The target is a histidine kinase from Sinorhizobium, possibly a single domain of it: MSPTTDFIVELIRAAKTGIRGSNRAKDVLIDLHQASAKSDRLAPNEIRDALIDAADVIRTLKIALDGKE

The starting binder is an 89-residue minibinder: SLRERMIMLIVAGRIHRKLANKLFPPETLEELAETMKENEEIADELEKAVKEIKSEEDMKKAMKIAKKLGDSEERMINKVEKALEKQSQ

Predicted structure:
Amino acid sequence: MSPTTDFIVELIRAAKTGIRGSNRAKDVLIDLHQASAKSDRLAPNEIRDALIDAADVIRTLKIALDGKE
Amino acid sequence: SLRERMIMLIVAGRIHRKLANKLFPPETLEELAETMKENEEIADELEKAVKEIKSEEDMKKAMKIAKKLGDSEERMINKVEKALEKQSQ
């Protein structure tokens, strides 16, 4: 069992509650988790697109953690 | 919440590394290996810190690790972007 799986379950539960403050980064991350789990069946271009999306999420989160927002 | 953002940063980085491992050939992965190892070590450190947050002091310690992880993951992203450019040539 992956520690990443425990965290993603927590994020999915938070998104399902419909709490104000759910953001696009969380939704993208949930989709990326699903893509990662099925990556053996993805075409190379699909993996590349997911890599780019993951990088965008990381950069967004880094900005948020630096406190500029 | 701040805790959620730290968790998302850990997960996003682990997904990014998993996808890179599946996309790139061994020669490229060898070039990324040191940075991947650094990322995973810091992510493991942050995971432990986040799971053990009991006080504001714990939160501040976790935040320092999270900033370190963000910087390390951005370095990895930059290397991956360069590798993608070479792959497309």

All structures and effects on binding here are computed predictions, not measurements.

What does E4P, in the binder's first helix, do to the starting design? The mutant ranks far worse. Glu4 forms a salt bridge with the target's Lys26, whereas the proline mutant cannot be placed reliably on the target. Proline removes the charge and may also distort the helix. The starting design remains the template, the best design so far.

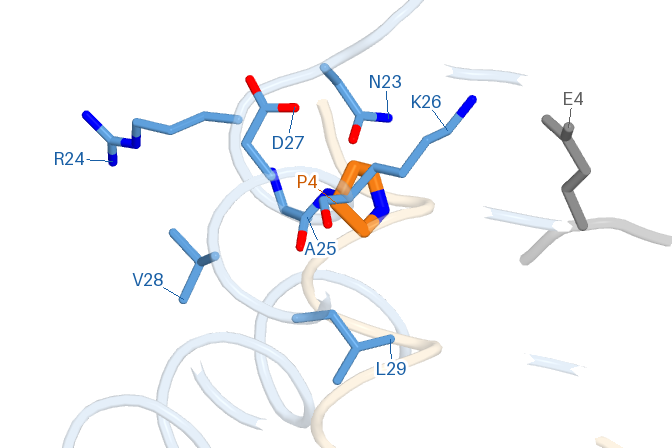
E4P laid onto the template's pose near the target's Ala25, Lys26 and Leu29, with the old side chain gray, the new one orange and target residues blue. In every panel, a dashed line is a polar contact in that particular model; only those that persist from model to model count as bonds in the text.

How does A66I, in the third helix, fare? It is expected to hurt badly and is dropped. Ala66 only grazes the target's Leu65, and with isoleucine the binding arrangement becomes uncertain. A branched side chain may not fit here, though so faint a contact explains little.

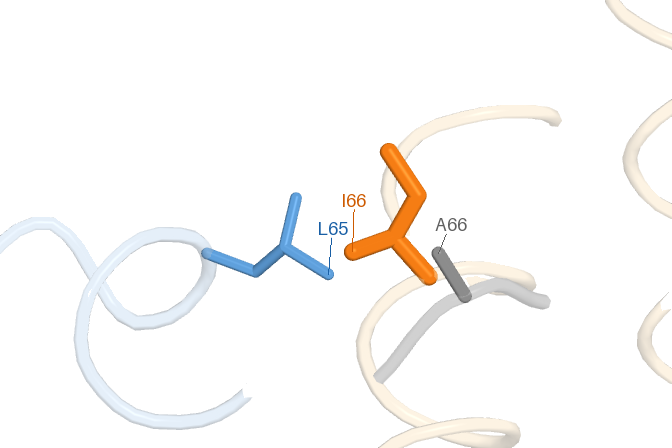
A66I laid onto the template's pose beside the target's Leu65.

What follows from L9A in the first helix? Binding is predicted to weaken greatly, so leucine stays. Leu9 rests against the target's Ile58 and Leu61, while the alanine mutant has no dependable docking position. A methyl group is probably too short to cover this hydrophobic patch.

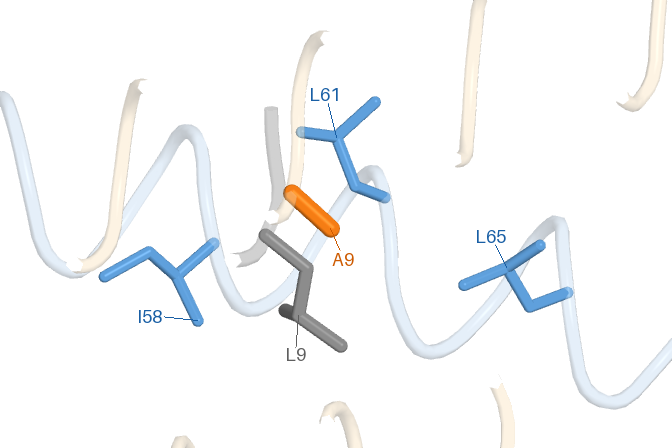
L9A with the target's Ile58, Leu61 and Leu65.

And V11N, in the same helix? This mutant ranks worse and is set aside. Val11 lies against the target's Thr4, Phe7, Ile8 and Leu29, of which asparagine keeps only Leu29. The binder's salt bridges to the target's Glu10 and Lys26 also disappear. A polar amide seems poorly suited to these largely nonpolar surroundings.

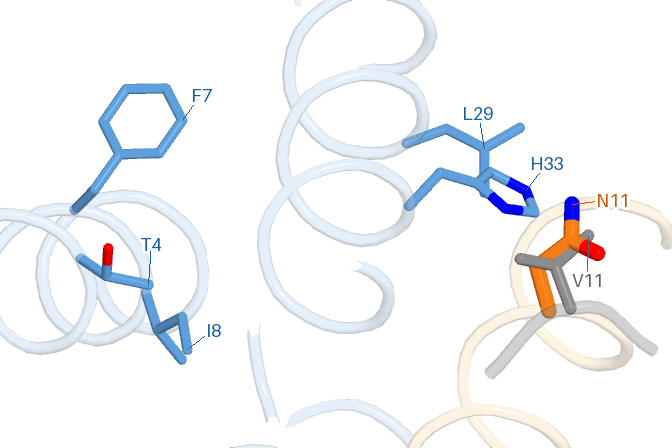
V11N with the target's Thr4, Phe7, Ile8 and Leu29.

What happens when R5K in the first helix joins I77A in the third? The pair is predicted to be beneficial and becomes the template. Lys5 retains arginine's contacts with the target's Leu61 and Ala64, adding Leu65 and a salt bridge to Glu69. Ala77 keeps the target's Ala55 but gives up Ile58 and Arg59, and the binder's Glu73 now reaches Ile58. Neither change can be credited separately.

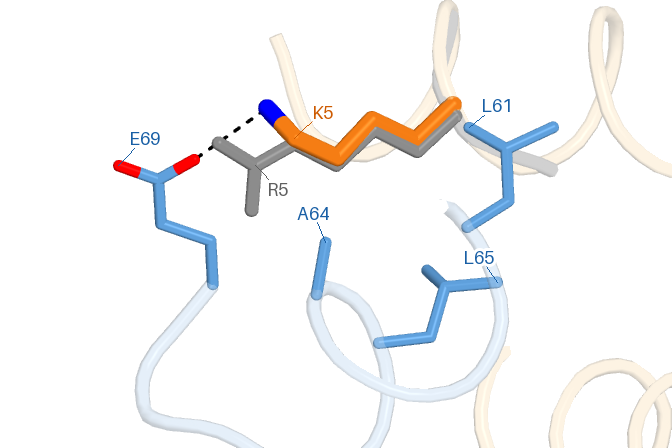
R5K with the target's Leu61, Ala64, Leu65 and Glu69.

How does H16I, midway along the first helix, compare? It is predicted to boost binding and is carried forward. His16 touches the target's Leu51, Ala54 and Ile58, and isoleucine adds Ala55. An aliphatic side chain plausibly matches this nonpolar surface better than a polar ring does. The gain comes even though the binder's Arg3 loses its salt bridge to the target's Glu10.

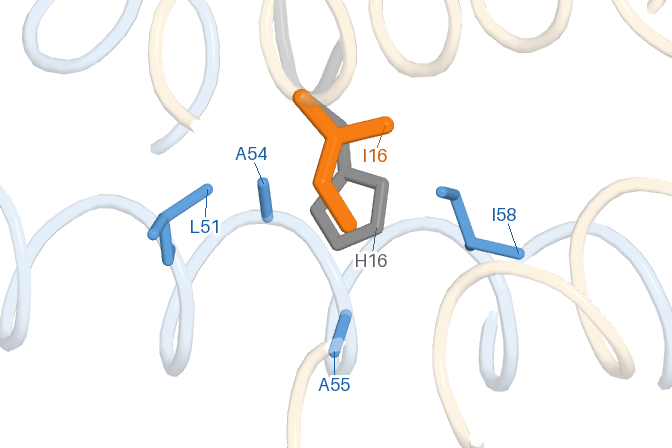
H16I with the target's Leu51, Ala54, Ala55 and Ile58.

What about V50L in the second helix with M63R in the third? The mutant ranks worse, leaving the template as it is. Val50 touches the target's Pro3, but leucine finds no lasting partner. Arg63 replaces methionine's nonpolar contact with the target's Leu65 by a hydrogen bond to its backbone. Either loss of hydrophobic contact could be responsible.

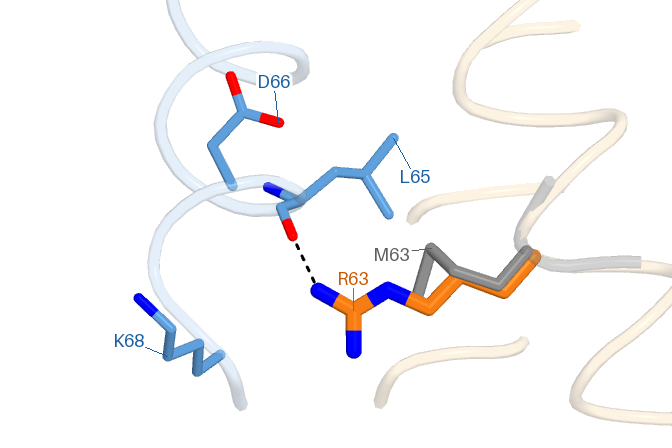
M63R with the target's Leu65, Asp66 and Lys68.

What is the effect of M8A with E47R, in the first and second helices? Together they are predicted to be strongly deleterious and are discarded. Met8 spans the target's Phe7, Ala25, Lys26, Leu29 and Leu61, while alanine reaches only Leu61. Glu47 hydrogen-bonds to the target's Ser2 and Thr4, whereas arginine makes no stable contact. Both losses may contribute.

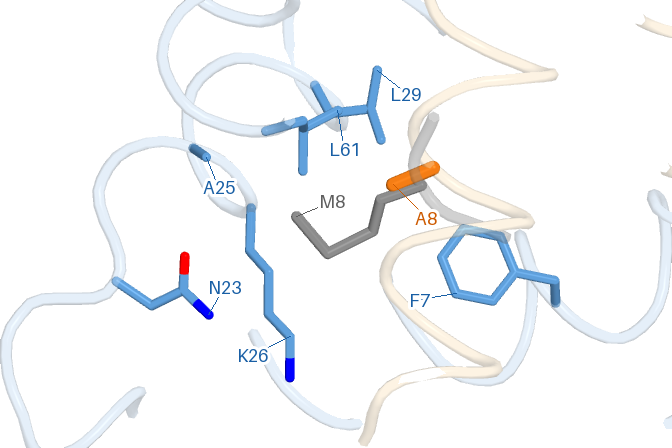
M8A with the target's Phe7, Ala25, Lys26, Leu29 and Leu61.

Where does K51E, a charge reversal in the second helix, land? It is predicted to be neutral, and the template keeps lysine. Both side chains lean on the target's Pro3, which is uncharged, so the sign of the charge appears to matter little.

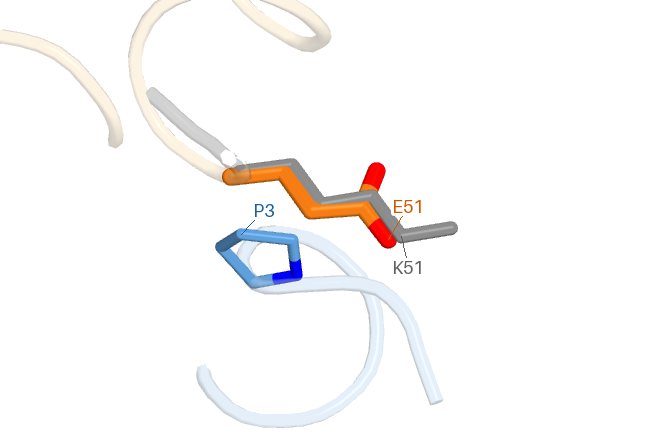
K51E beside the target's Pro3.

How do K5H and E74W, in the first and third helices, perform together? The mutant ranks about level with the template, which stands. His5 keeps the target's Ala64 and Leu65, adds Leu61 and Lys68, and hydrogen-bonds to the Leu61 backbone. Trp74 lies along the target's Arg59, Lys62 and Ile63 but forfeits glutamate's salt bridge to Lys62. Gains and losses may cancel, or both positions may be tolerant.

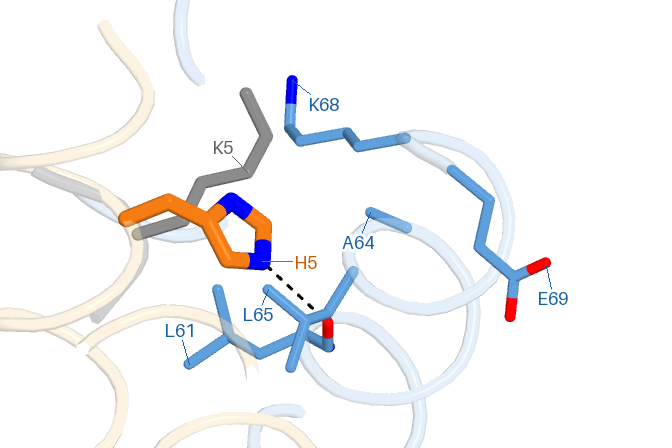
K5H with the target's Leu61, Ala64, Leu65 and Lys68.

What does M8I do by itself? It is predicted to diminish binding sharply, so methionine stays. Isoleucine retains the target's Lys26, Leu29 and Leu61 and gains Leu11, but loses Phe7 and Ala25. The binder's Glu4 and Ile7 also slip from the target's Phe7 and Pro3, respectively. Hydrophobicity alone seems insufficient: the site probably needs methionine's long, flexible, unbranched shape.

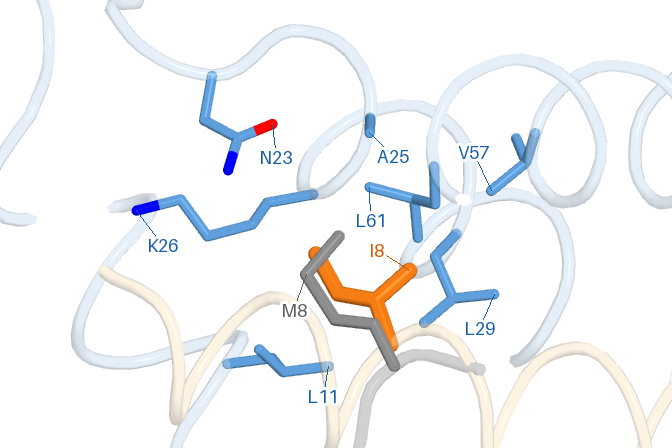
M8I with the target's Leu11, Ala25, Lys26, Leu29 and Leu61.

And M76F, in the third helix? It ranks better and becomes the template. Neither side chain has a persistent contact with the target. Elsewhere, the target's Leu51 exchanges the binder's Ile16 for Leu23 as a partner. Phenylalanine might settle the binder's own helices differently, but the contacts do not explain the gain.

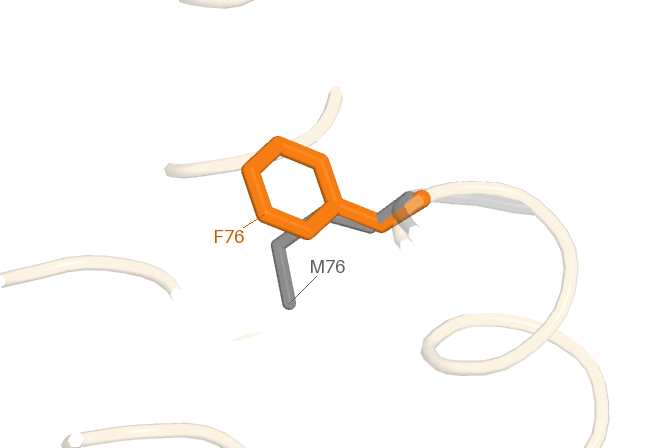
M76F, with no target residue near enough to be drawn.

What comes of combining M8I with E47D? The pair is expected to hurt severely and is not kept. Ile8 holds the target's Phe7, Leu29 and Leu61 but misses Ala25 and Lys26. The shorter Asp47 loses glutamate's hydrogen bonds to the target's Ser2 and Thr4, merely brushing Pro3 and Thr4. Since M8I alone fares so poorly on the previous template, the cost of E47D is unclear.

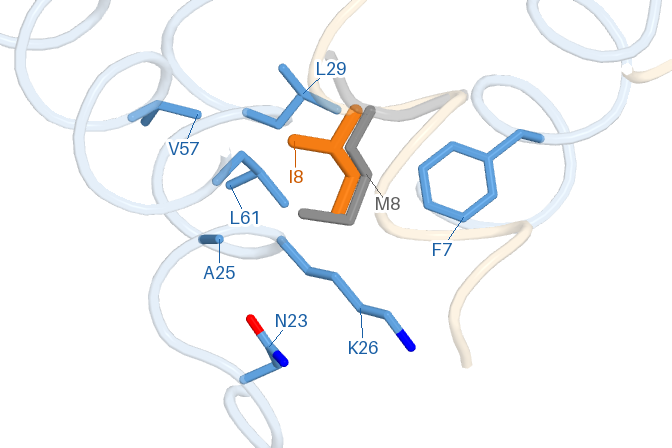
M8I with the target's Phe7, Ala25, Lys26, Leu29 and Leu61.

How do L2R and L19D, both in the first helix, turn out? The mutant ranks far below the template and is dropped. Leu2 lies against the target's Lys68, while arginine only skims Leu65. Leu19 sits among the target's Ile47, Ala50 and Leu51, and aspartate keeps only Leu51 while hydrogen-bonding to Ser36. A charge in this hydrophobic site is a plausible cause, although L2R may share the blame.

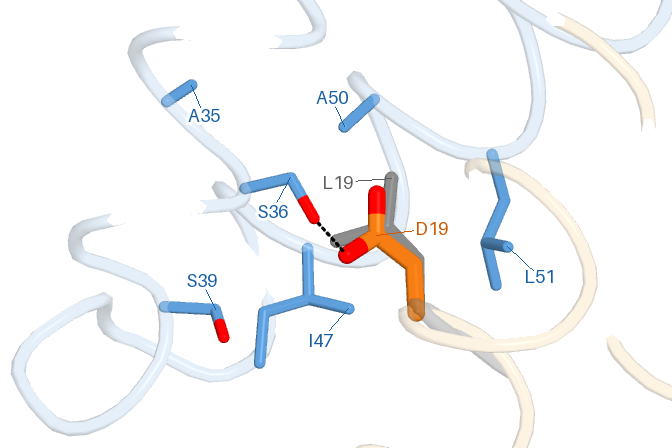
L19D with the target's Ser36, Ile47, Ala50 and Leu51.

What about L9V with L19Y, in that same helix? They are predicted to weaken binding, so both leucines stay. Val9 keeps the target's Leu61 and adds Leu65. Tyr19 preserves leucine's partners and also reaches the target's Leu32 and Ser36, hydrogen-bonding to their backbones. The binder's Lys5 and Ile15, however, lose the target's Leu65 and Ser36, respectively. Tyrosine may crowd the site or valine may be too small; the added contacts do not account for the decline.

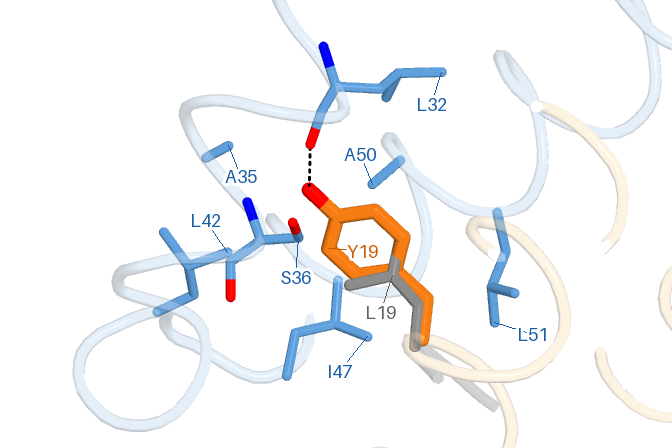
L19Y with the target's Leu32, Ser36, Ile47, Ala50 and Leu51.

What does K5Q do? It is predicted to make little difference, and lysine is retained. Lys5 rests on the target's Ala64 and Leu65, whereas glutamine only lightly meets these, Leu61 and Lys68. Neither a positive charge nor close contact appears essential here.

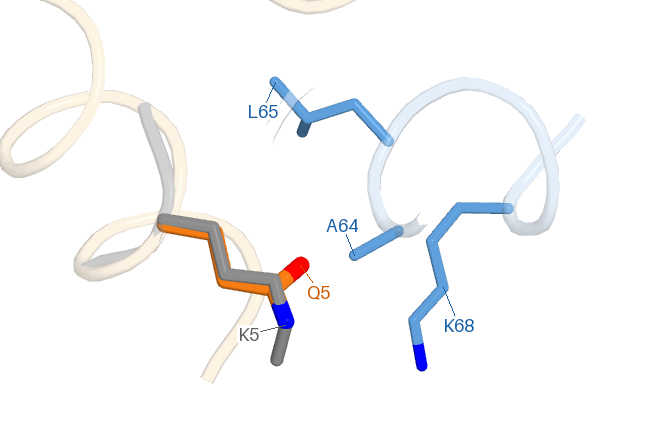
K5Q with the target's Ala64, Leu65 and Lys68.

How does V50I in the second helix fare with S88E near the binder's C-terminus? The mutant ranks about the same and is not adopted. Isoleucine maintains valine's contact with the target's Pro3, and residue 88 only glances off the target's Arg48 as either serine or glutamate. The largely unchanged contacts fit the neutral result.

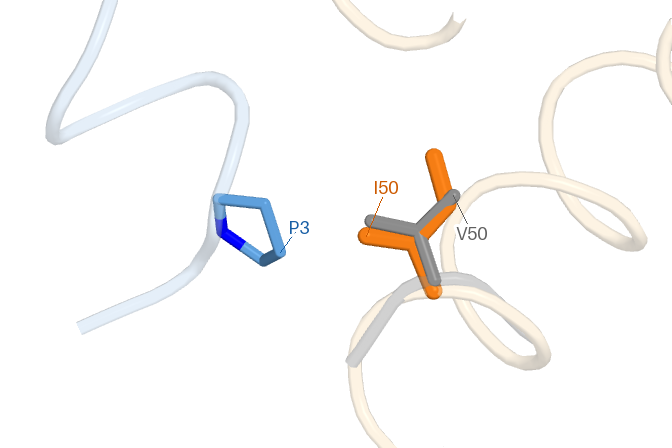
V50I beside the target's Pro3.

The best design carries R5K, H16I, M76F and I77A, ranks far better than the start, and has a confidently predicted interface: SLREKMIMLIVAGRIIRKLANKLFPPETLEELAETMKENEEIADELEKAVKEIKSEEDMKKAMKIAKKLGDSEERFANKVEKALEKQSQ

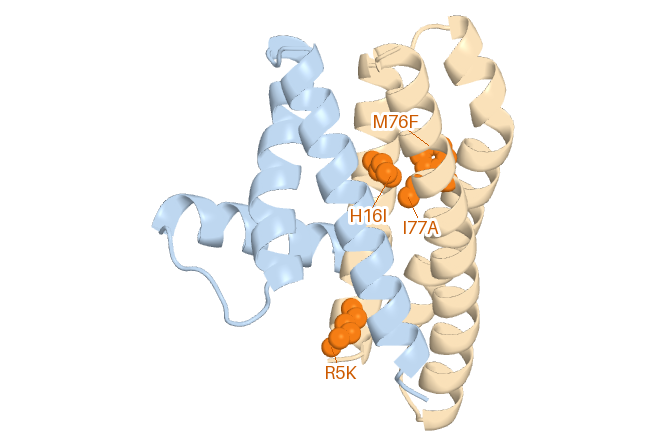
The final complex, with the target pale blue, the binder pale orange and the side chains that differ from the start as orange spheres.

The predictions favor a binder whose first helix lays well-fitted hydrophobic side chains along the target. They prefer methionine at binder position 8, against the target's Phe7, Leu29 and Leu61; leucine at 9, against Leu61; valine at 11, against Thr4 and Phe7; and isoleucine at 16, against Ala54, Ala55 and Ile58. Leucine at 19, facing the target's Ile47, Ala50 and Leu51, is also favored, though its replacements come only in paired changes. Phenylalanine at 76 is expected to help without touching the target.

Around this core, the modelled interface pairs the binder's Glu4, Lys22 and Glu81 with the target's Lys26, Asp40 and Arg59, respectively, and the binder's Asp71 and Glu74 both form salt bridges with the target's Lys62. The binder's Glu47 hydrogen-bonds to the target's Ser2 and Thr4. Most of these polar links are not tested individually. Binder positions 5 and 51 appear tolerant of charge changes. The predictions disfavor proline at 4, isoleucine at 8 or 66, alanine at 9 and asparagine at 11, and they suggest that extra contacts alone do not make a better design.